The target is a heme-binding protein from Pseudomonadota.

Target sequence: MRVLMRQSAFALILSGLATPGALAAGSHLVSSQKLDWETATKLASEAVRICAAQGYSVTAAVVDPSGHQQAVVKGDTVPLQSLSVSYRKAYTAFSYGQAFDKNTTSELINAKLAGPENGALNTIPEVLFVPGGVTLRKADHRVIGGLGVSGAPGGDKDEACAKDAVAELQGEFQ

Starting nanobody, numbered sequentially along its chain: QVQLVESGGGLVQVGGSLRLSCVVSGSTFSTALVGWYRQAPGKRREMVADIFSSGSTAYAGSVKGRFTISRDNAKKTSYLQMNNVKPEDTGVYYCRLISSLDYWGQGTQVTVSS

Folding the sequences together gives this model.
Amino acid sequence: MRVLMRQSAFALILSGLATPGALAAGSHLVSSQKLDWETATKLASEAVRICAAQGYSVTAAVVDPSGHQQAVVKGDTVPLQSLSVSYRKAYTAFSYGQAFDKNTTSELINAKLAGPENGALNTIPEVLFVPGGVTLRKADHRVIGGLGVSGAPGGDKDEACAKDAVAELQGEFQ
Amino acid sequence: QVQLVESGGGLVQVGGSLRLSCVVSGSTFSTALVGWYRQAPGKRREMVADIFSSGSTAYAGSVKGRFTISRDNAKKTSYLQMNNVKPEDTGVYYCRLISSLDYWGQGTQVTVSS
């Protein structure tokens, strides 16, 4: 019992010295924020539900700051191609929304980011400058991911579903 | 129902020219990505040219400088102008449209003869 108590005392001392705030202040590491999986799933589900209420079967994909899918919700009758298209819209909205301070793939197109001077961007496999992607931002404007929707009868309708889902859940991104 | 109807294929002599057309119905065209792909006998389908909604283009290295992709949004039509054709340009040419989904045409045959 005396040896275990001394080991416990050393463990408590180490825990007290390793407070997360103190180590983070002095490190060469940075923190980034992303949605938790429950909120990412809610967001994707809400985009699908909003489009379904309009008679559209869609897939919604959420990407996190790694640029990978974090949540995917596929509607009941939307074609298989919606899996790749929703991902590429989400990726594009995340990556280039961050780089160019835009909020949707429509805004990226209108800023002519897919124009001749940026032709090399179109060779990136994950990139798709087509409406239906929304950049996910915190209240302080920091980008935390992207949402892409595919399957409505037009990319503008995909994007409307995505924007409405973000607007509904925006309070959870604080 | 989205339909992609290709036309303009056929027989063309080496060094000649041919223009392919793809007419799109049932989908938003002006914001879509349009592509032309080809498949030679015994080969995989390969990208030939893409045209984005902005008018920006991309080409396979083997056709750059010889082929020109264009679009007419008012007619919902894409064109592939094929100039100075070579025997290796022989194949089935497919129109591709990416809008809310990813759509393919049925293809049109191009045959380059000496």

Every structure and outcome here reflects a computational prediction of the interface, not a laboratory measurement.

## Round 1

Problem: If Ser100Met were the only edit to the template (the best design so far, initially the starting nanobody), would predicted binding stay the same?

Solution: No, it would fall sharply, so Ser100 stays. This CDR3 serine hydrogen-bonds with target Ser150, Gly151 and Ala152 and nestles against Gly151 and Gly154. With methionine, no reliable binding pose emerges, suggesting too little room for a long side chain.

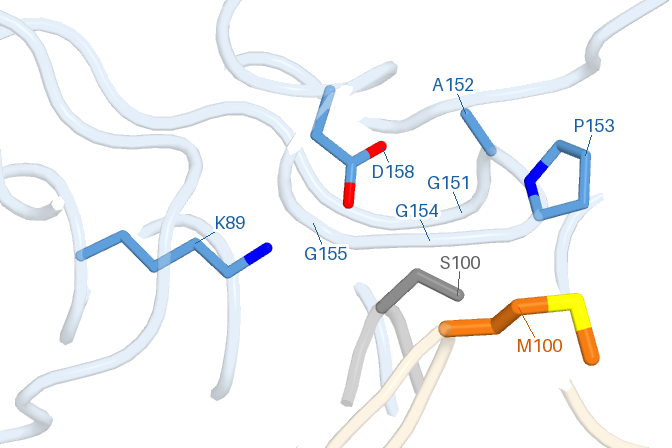
Ser100Met, with the old side chain in gray, the new in orange, and target residues including Gly151, Ala152 and Gly154 in blue. Each close-up shows one of several predicted models, with close polar atoms joined by dashes; the text counts only contacts that most of the models share.

## Round 2

Problem: Is Ser54Asn a good idea or a bad idea for binding?

Solution: A good idea: predicted affinity rises, and Asn54 enters the template. In CDR2, Ser54 has no consistent partner, whereas asparagine rests against target Ile109 and hydrogen-bonds to its backbone. The longer polar side chain probably bridges a gap that serine cannot.

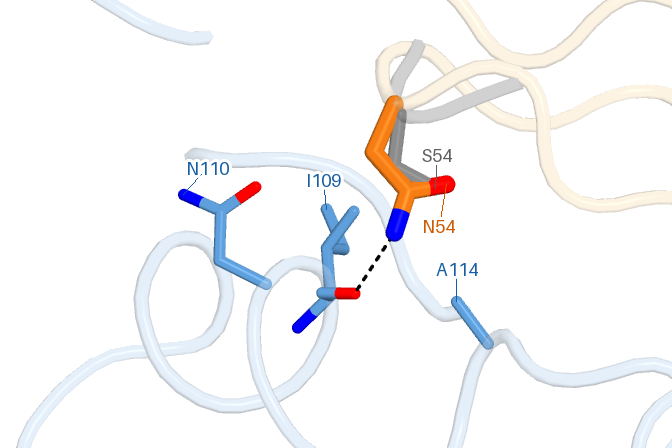
Ser54Asn near target Ile109, Asn110 and Ala114, with the old binder overlaid on the new pose.

## Round 3

Problem: Can you tell whether Leu101Ile improves or worsens binding?

Solution: It worsens predicted binding, so Leu101 stays. This CDR3 leucine lies against target Pro79, Ser82 and Gly151, and isoleucine keeps only the first two contacts. Branching closer to the backbone may fit this surface less well.

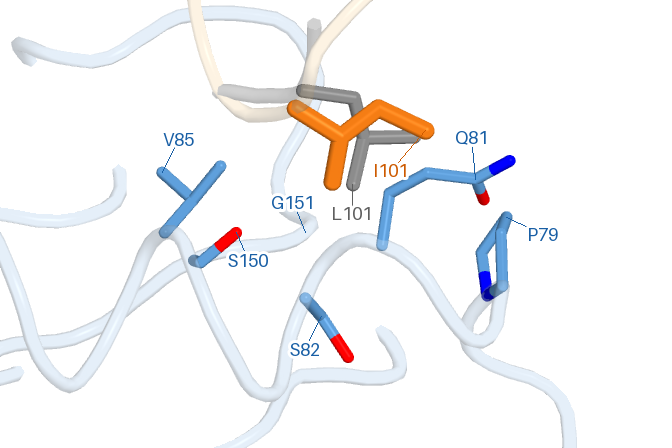
Leu101Ile beside target Pro79, Ser82 and Gly151.

## Round 4

Problem: Does Thr57Lys push affinity up or down?

Solution: Neither direction, the prediction suggests, and the template keeps Thr57. Threonine only grazes target Gly115 and Pro116, and lysine only Pro116, so the position seems peripheral. Elsewhere, binder Thr28 gains hydrogen bonds with target Pro153 and Asp156, without evident benefit.

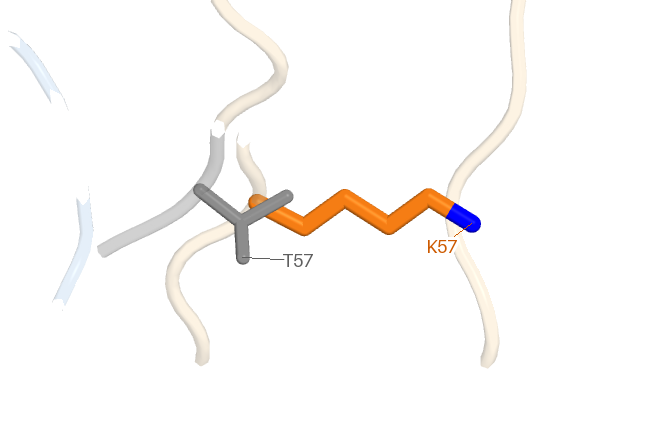
Thr57Lys, with no target residue near enough to be drawn.

## Round 5

Problem: With Ile98Thr as the only change, would binding remain the same?

Solution: Yes, predicted binding is about the same, and Ile98 is retained. Both side chains sit against target Leu128 and Val130. Both also branch at the beta carbon, so shape may matter more than hydrophobicity at this CDR3 position.

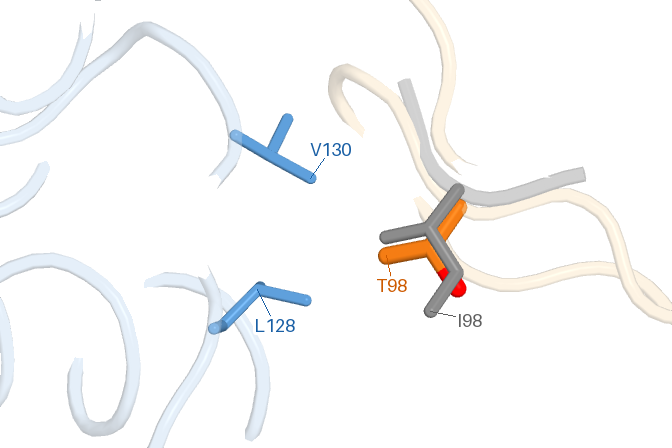
Ile98Thr beside target Leu128 and Val130.

## Round 6

Problem: Is Thr28Ser/Leu101Lys a good or a bad move for binding?

Solution: A bad move: predicted binding drops steeply, and neither edit is kept. In the template, binder Thr28 hydrogen-bonds to the backbone of target Pro153, while binder Leu101 contacts target Pro79, Ser82 and Gly151. The variant cannot be placed on the target with confidence. A charge in leucine's uncharged niche is a plausible cause, but neither edit is tested alone.

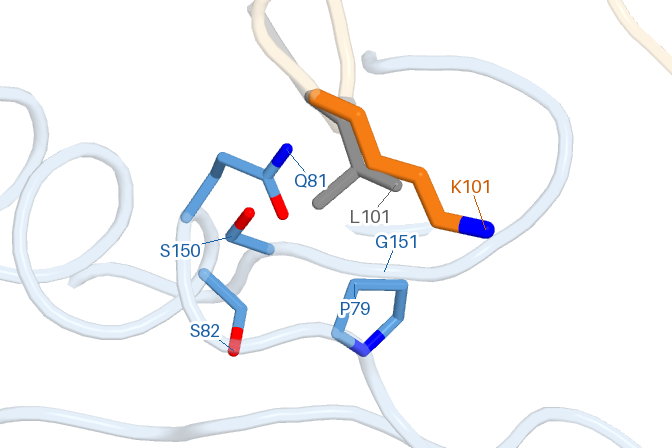
The Leu101Lys edit near target Pro79, Ser82 and Gly151.

## Round 7

Problem: Does Ser99Leu improve or worsen binding to the target?

Solution: It greatly worsens predicted binding and is discarded. Ser99 in CDR3 only brushes target Lys89, Val130, Gly154 and Gly155, yet leucine leaves the complex without a dependable pose. Light contact need not mean spare room, and a bulky hydrophobic group may not fit here.

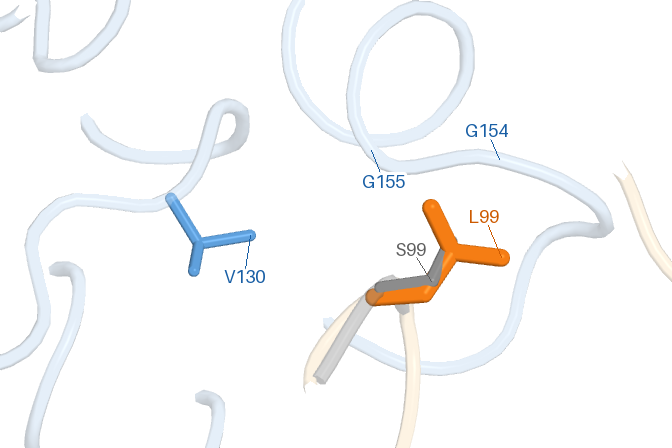
Ser99Leu near target Val130, Gly154 and Gly155.

## Round 8

Problem: In your view, does Ser99Lys move affinity up or down?

Solution: Far down, by prediction, so Ser99 remains. Serine's faint contacts again give way to an uncertain pose. Lysine is long and would bring positive charge near target Lys89, so crowding and repulsion could both contribute.

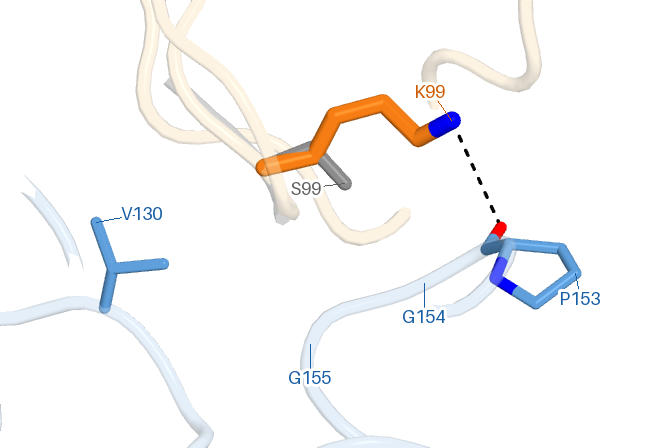
Ser99Lys near target Val130, Pro153, Gly154 and Gly155.

## Round 9

Problem: If Phe52Ile were the sole difference from the template, would binding be unchanged?

Solution: No, predicted binding would increase greatly, and Ile52 is adopted. Phenylalanine at this CDR2 position contacts target Ala114, Asn122 and Phe129, while isoleucine keeps only Phe129. Binder Ile98 also trades target Val130 for Val85. Losing the ring may let the nanobody settle more comfortably, although the contacts alone do not explain so large a gain.

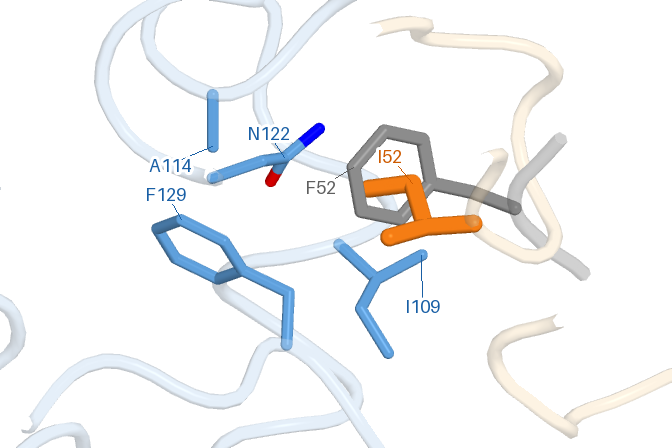
Phe52Ile among target Ile109, Ala114, Asn122 and Phe129.

## Round 10

Problem: Thr28Glu/Ser53Asp: good idea or bad idea?

Solution: A bad idea, as predicted binding drops, and both edits are left behind. Binder Thr28 skims target Pro153 and Gly154, and glutamate skims only Gly154. At binder position 53, aspartate presses against target Ile109, which serine hardly reaches. A carboxylate beside a hydrophobic residue may be costly, but the two edits' effects cannot be separated.

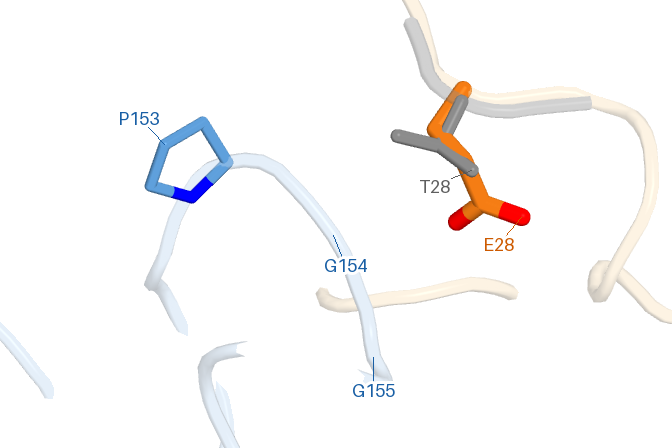
The Thr28Glu edit near target Pro153, Gly154 and Gly155.

## Round 11

Problem: Can you say whether Ser100Thr strengthens or weakens binding?

Solution: It weakens predicted binding, so serine stays. Threonine preserves the hydrogen bonds to target Ser150, Gly151, Ala152 and Asp158 and adds packing against Ala152, while binder Ser56 gains a bond to target Ala114. These contacts do not account for the loss. As with methionine, extra bulk may strain a tight fit.

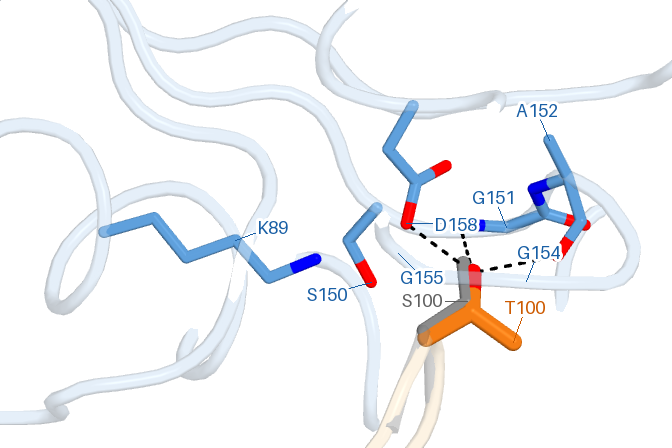
Ser100Thr beside target Ser150, Gly151, Ala152 and Asp158.

## Round 12

Problem: Would you expect Ser99Asp to send affinity up or down?

Solution: Up, according to the prediction, and Asp99 joins the template. It keeps the hydrogen bond that serine's backbone now makes to target Lys89, adds contact with Gly154 and bonds to the backbone of Gly155. Binder Ser100 meanwhile loses its bond to target Asp158 and one to Gly151. Unlike leucine or lysine, a short acidic side chain may suit this spot near target Lys89, although no salt bridge appears.

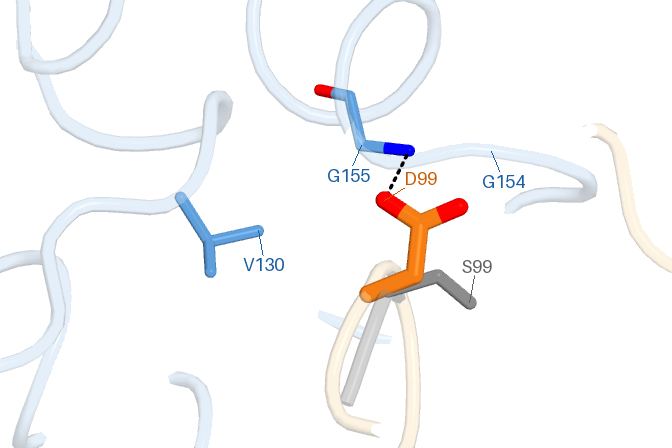
Ser99Asp near target Val130, Gly154 and Gly155.

## Round 13

Problem: Would binding remain the same with Ala58Gln alone?

Solution: Yes, modelled binding is roughly level, and Ala58 stays. Alanine touches target Gly119, whereas glutamine reaches Asn122 and hydrogen-bonds to its backbone. Binder Ser56 loses its bond to target Gly115, so gain and loss may cancel.

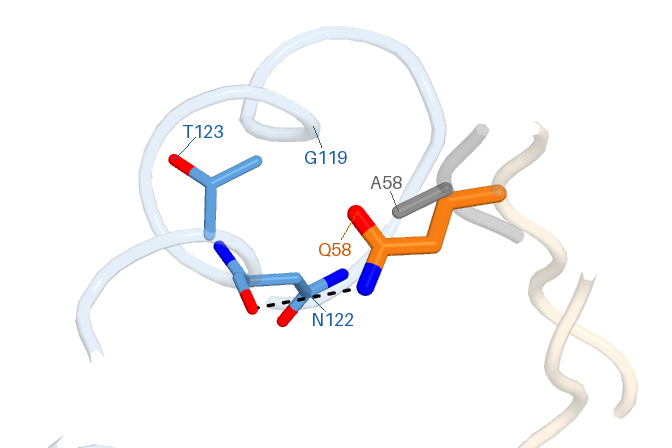
Ala58Gln near target Gly119, Asn122 and Thr123.

## Round 14

Problem: Is Ile98Leu good or bad for binding?

Solution: Bad: predicted affinity falls a long way, and Ile98 is kept. Isoleucine contacts target Val85 and Leu128, but leucine holds only Leu128. Binder Ser100 regains its bonds to target Gly151 and Asp158 without rescuing the result. Since an earlier template tolerates threonine here, beta branching may be what leucine lacks.

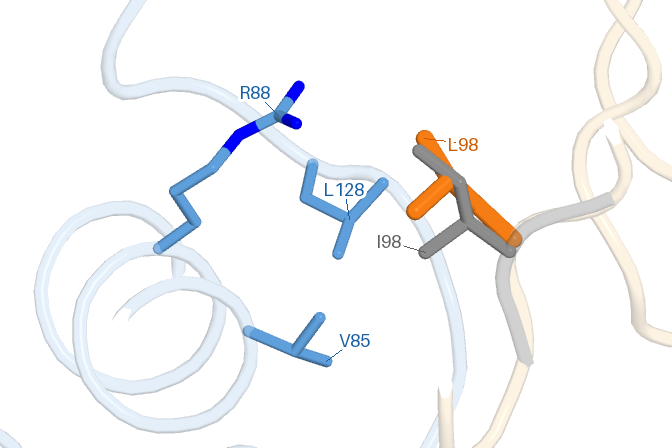
Ile98Leu beside target Val85, Arg88 and Leu128.

## Round 15

Problem: Can you tell whether Asn54Leu improves or worsens binding to the target?

Solution: It worsens predicted binding, so Asn54 remains. Leucine lies against target Ile109 and Asn110 but cannot make asparagine's hydrogen bond to the Ile109 backbone. Serine also lacks that bond, which suggests that it underlies asparagine's advantage.

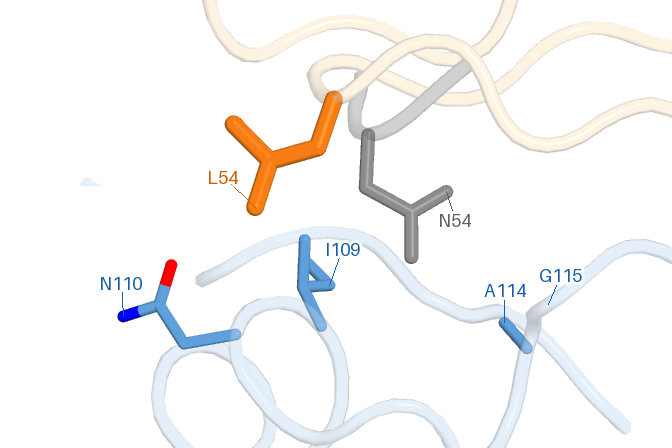
Asn54Leu near target Ile109, Asn110 and Ala114.

## Round 16

Problem: Which way, up or down, does Ser56Thr push affinity?

Solution: Predicted affinity goes up, and Thr56 is carried forward. Serine touches target Gly115 and hydrogen-bonds to its backbone. Threonine bonds to the Ala114 backbone instead and rests against both residues. Its added methyl group probably improves the fit while the hydroxyl remains available for bonding.

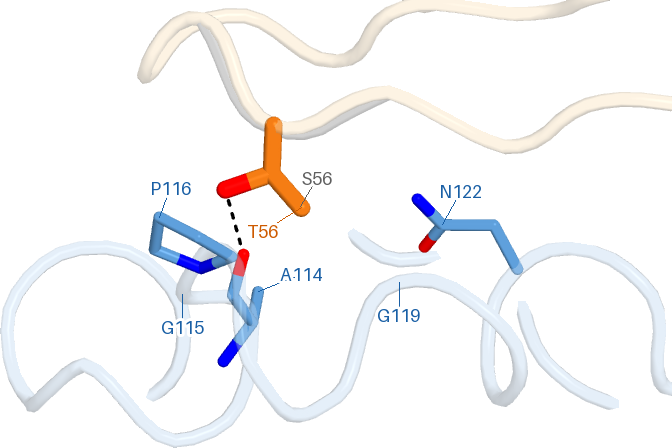
Ser56Thr beside target Ala114, Gly115 and Pro116.

## Round 17

Problem: If Leu101Met were the only edit, would binding hold steady?

Solution: Yes, computed binding is about the same, and the template keeps Leu101. Methionine preserves contact with target Pro79 and Ser82 and exchanges Gly151 for Gln81. This flexible hydrophobic chain may compensate for the lost contact in a way that isoleucine does not.

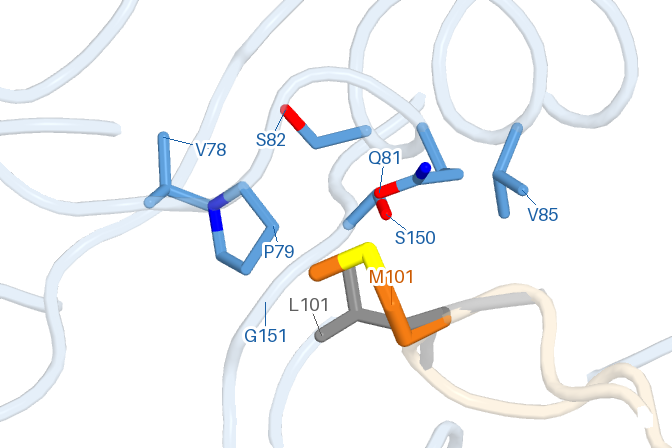
Leu101Met among target Pro79, Gln81, Ser82 and Gly151.

## Round 18

Problem: Is Leu33Arg/Asp50Asn a good idea or a bad one for binding?

Solution: A good idea: predicted affinity rises, and both edits are kept. In CDR1, Leu33 only grazes target Leu128 and Val130, whereas arginine lies against Leu128 and hydrogen-bonds to the backbones of Asn122 and Val127. Binder Asn50 also bonds to the backbone of target Asn122, a residue that aspartate scarcely reaches. These gains seem to outweigh the like charge of target Arg88 near the new arginine and the lost contact between binder Ile52 and target Phe129. Neither edit can be credited alone.

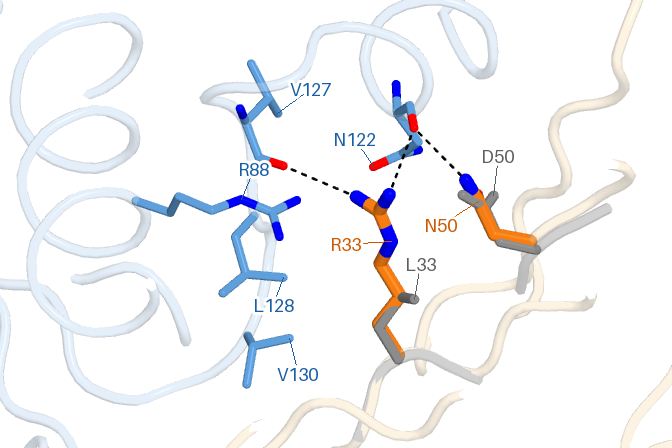
Leu33Arg/Asp50Asn near target Arg88, Asn122, Val127 and Leu128.

## What this target wants from a binder

The best design overall carries Leu33Arg/Asp50Asn/Phe52Ile/Ser54Asn/Ser56Thr/Ser99Asp. Its interface is modelled with confidence, and it is predicted to bind far better than the starting nanobody.

Final sequence: QVQLVESGGGLVQVGGSLRLSCVVSGSTFSTARVGWYRQAPGKRREMVANIISNGTTAYAGSVKGRFTISRDNAKKTSYLQMNNVKPEDTGVYYCRLIDSLDYWGQGTQVTVSS

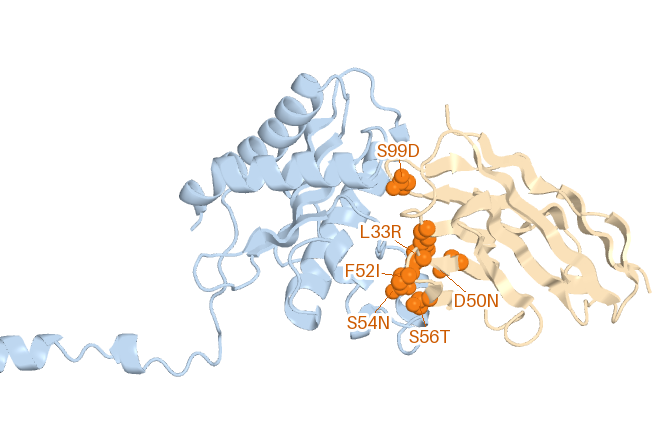
The whole final complex, with the target in pale blue, the binder in pale orange and the side chains that differ from the start as orange spheres.

The predictions favor a closely fitted CDR3. Binder position 98 appears to need a beta-branched residue against target Val85 and Leu128. Binder position 99 does best with a short, acidic aspartate near target Lys89 and Gly155, and position 100 with a small serine bonded to the target's Ser150 to Ala152 stretch. At binder position 101, leucine or methionine suits target Pro79 and Ser82.

In CDR1 and CDR2, the predictions favor side chains that hydrogen-bond to the target's backbone: binder Asn54 to target Ile109 and Ala114, binder Thr56 to target Ala114, and the binder pair Arg33 and Asn50 around target Asn122 and Val127. They also strongly prefer isoleucine to phenylalanine at binder position 52.

The choices they disfavor in the binder are methionine or threonine at 100, leucine or lysine at 99, leucine at 54 or 98, and isoleucine at 101, along with the pairs Thr28Ser/Leu101Lys and Thr28Glu/Ser53Asp. Against this target, side-chain shape and well-placed hydrogen bonds seem to count for more than added contact alone.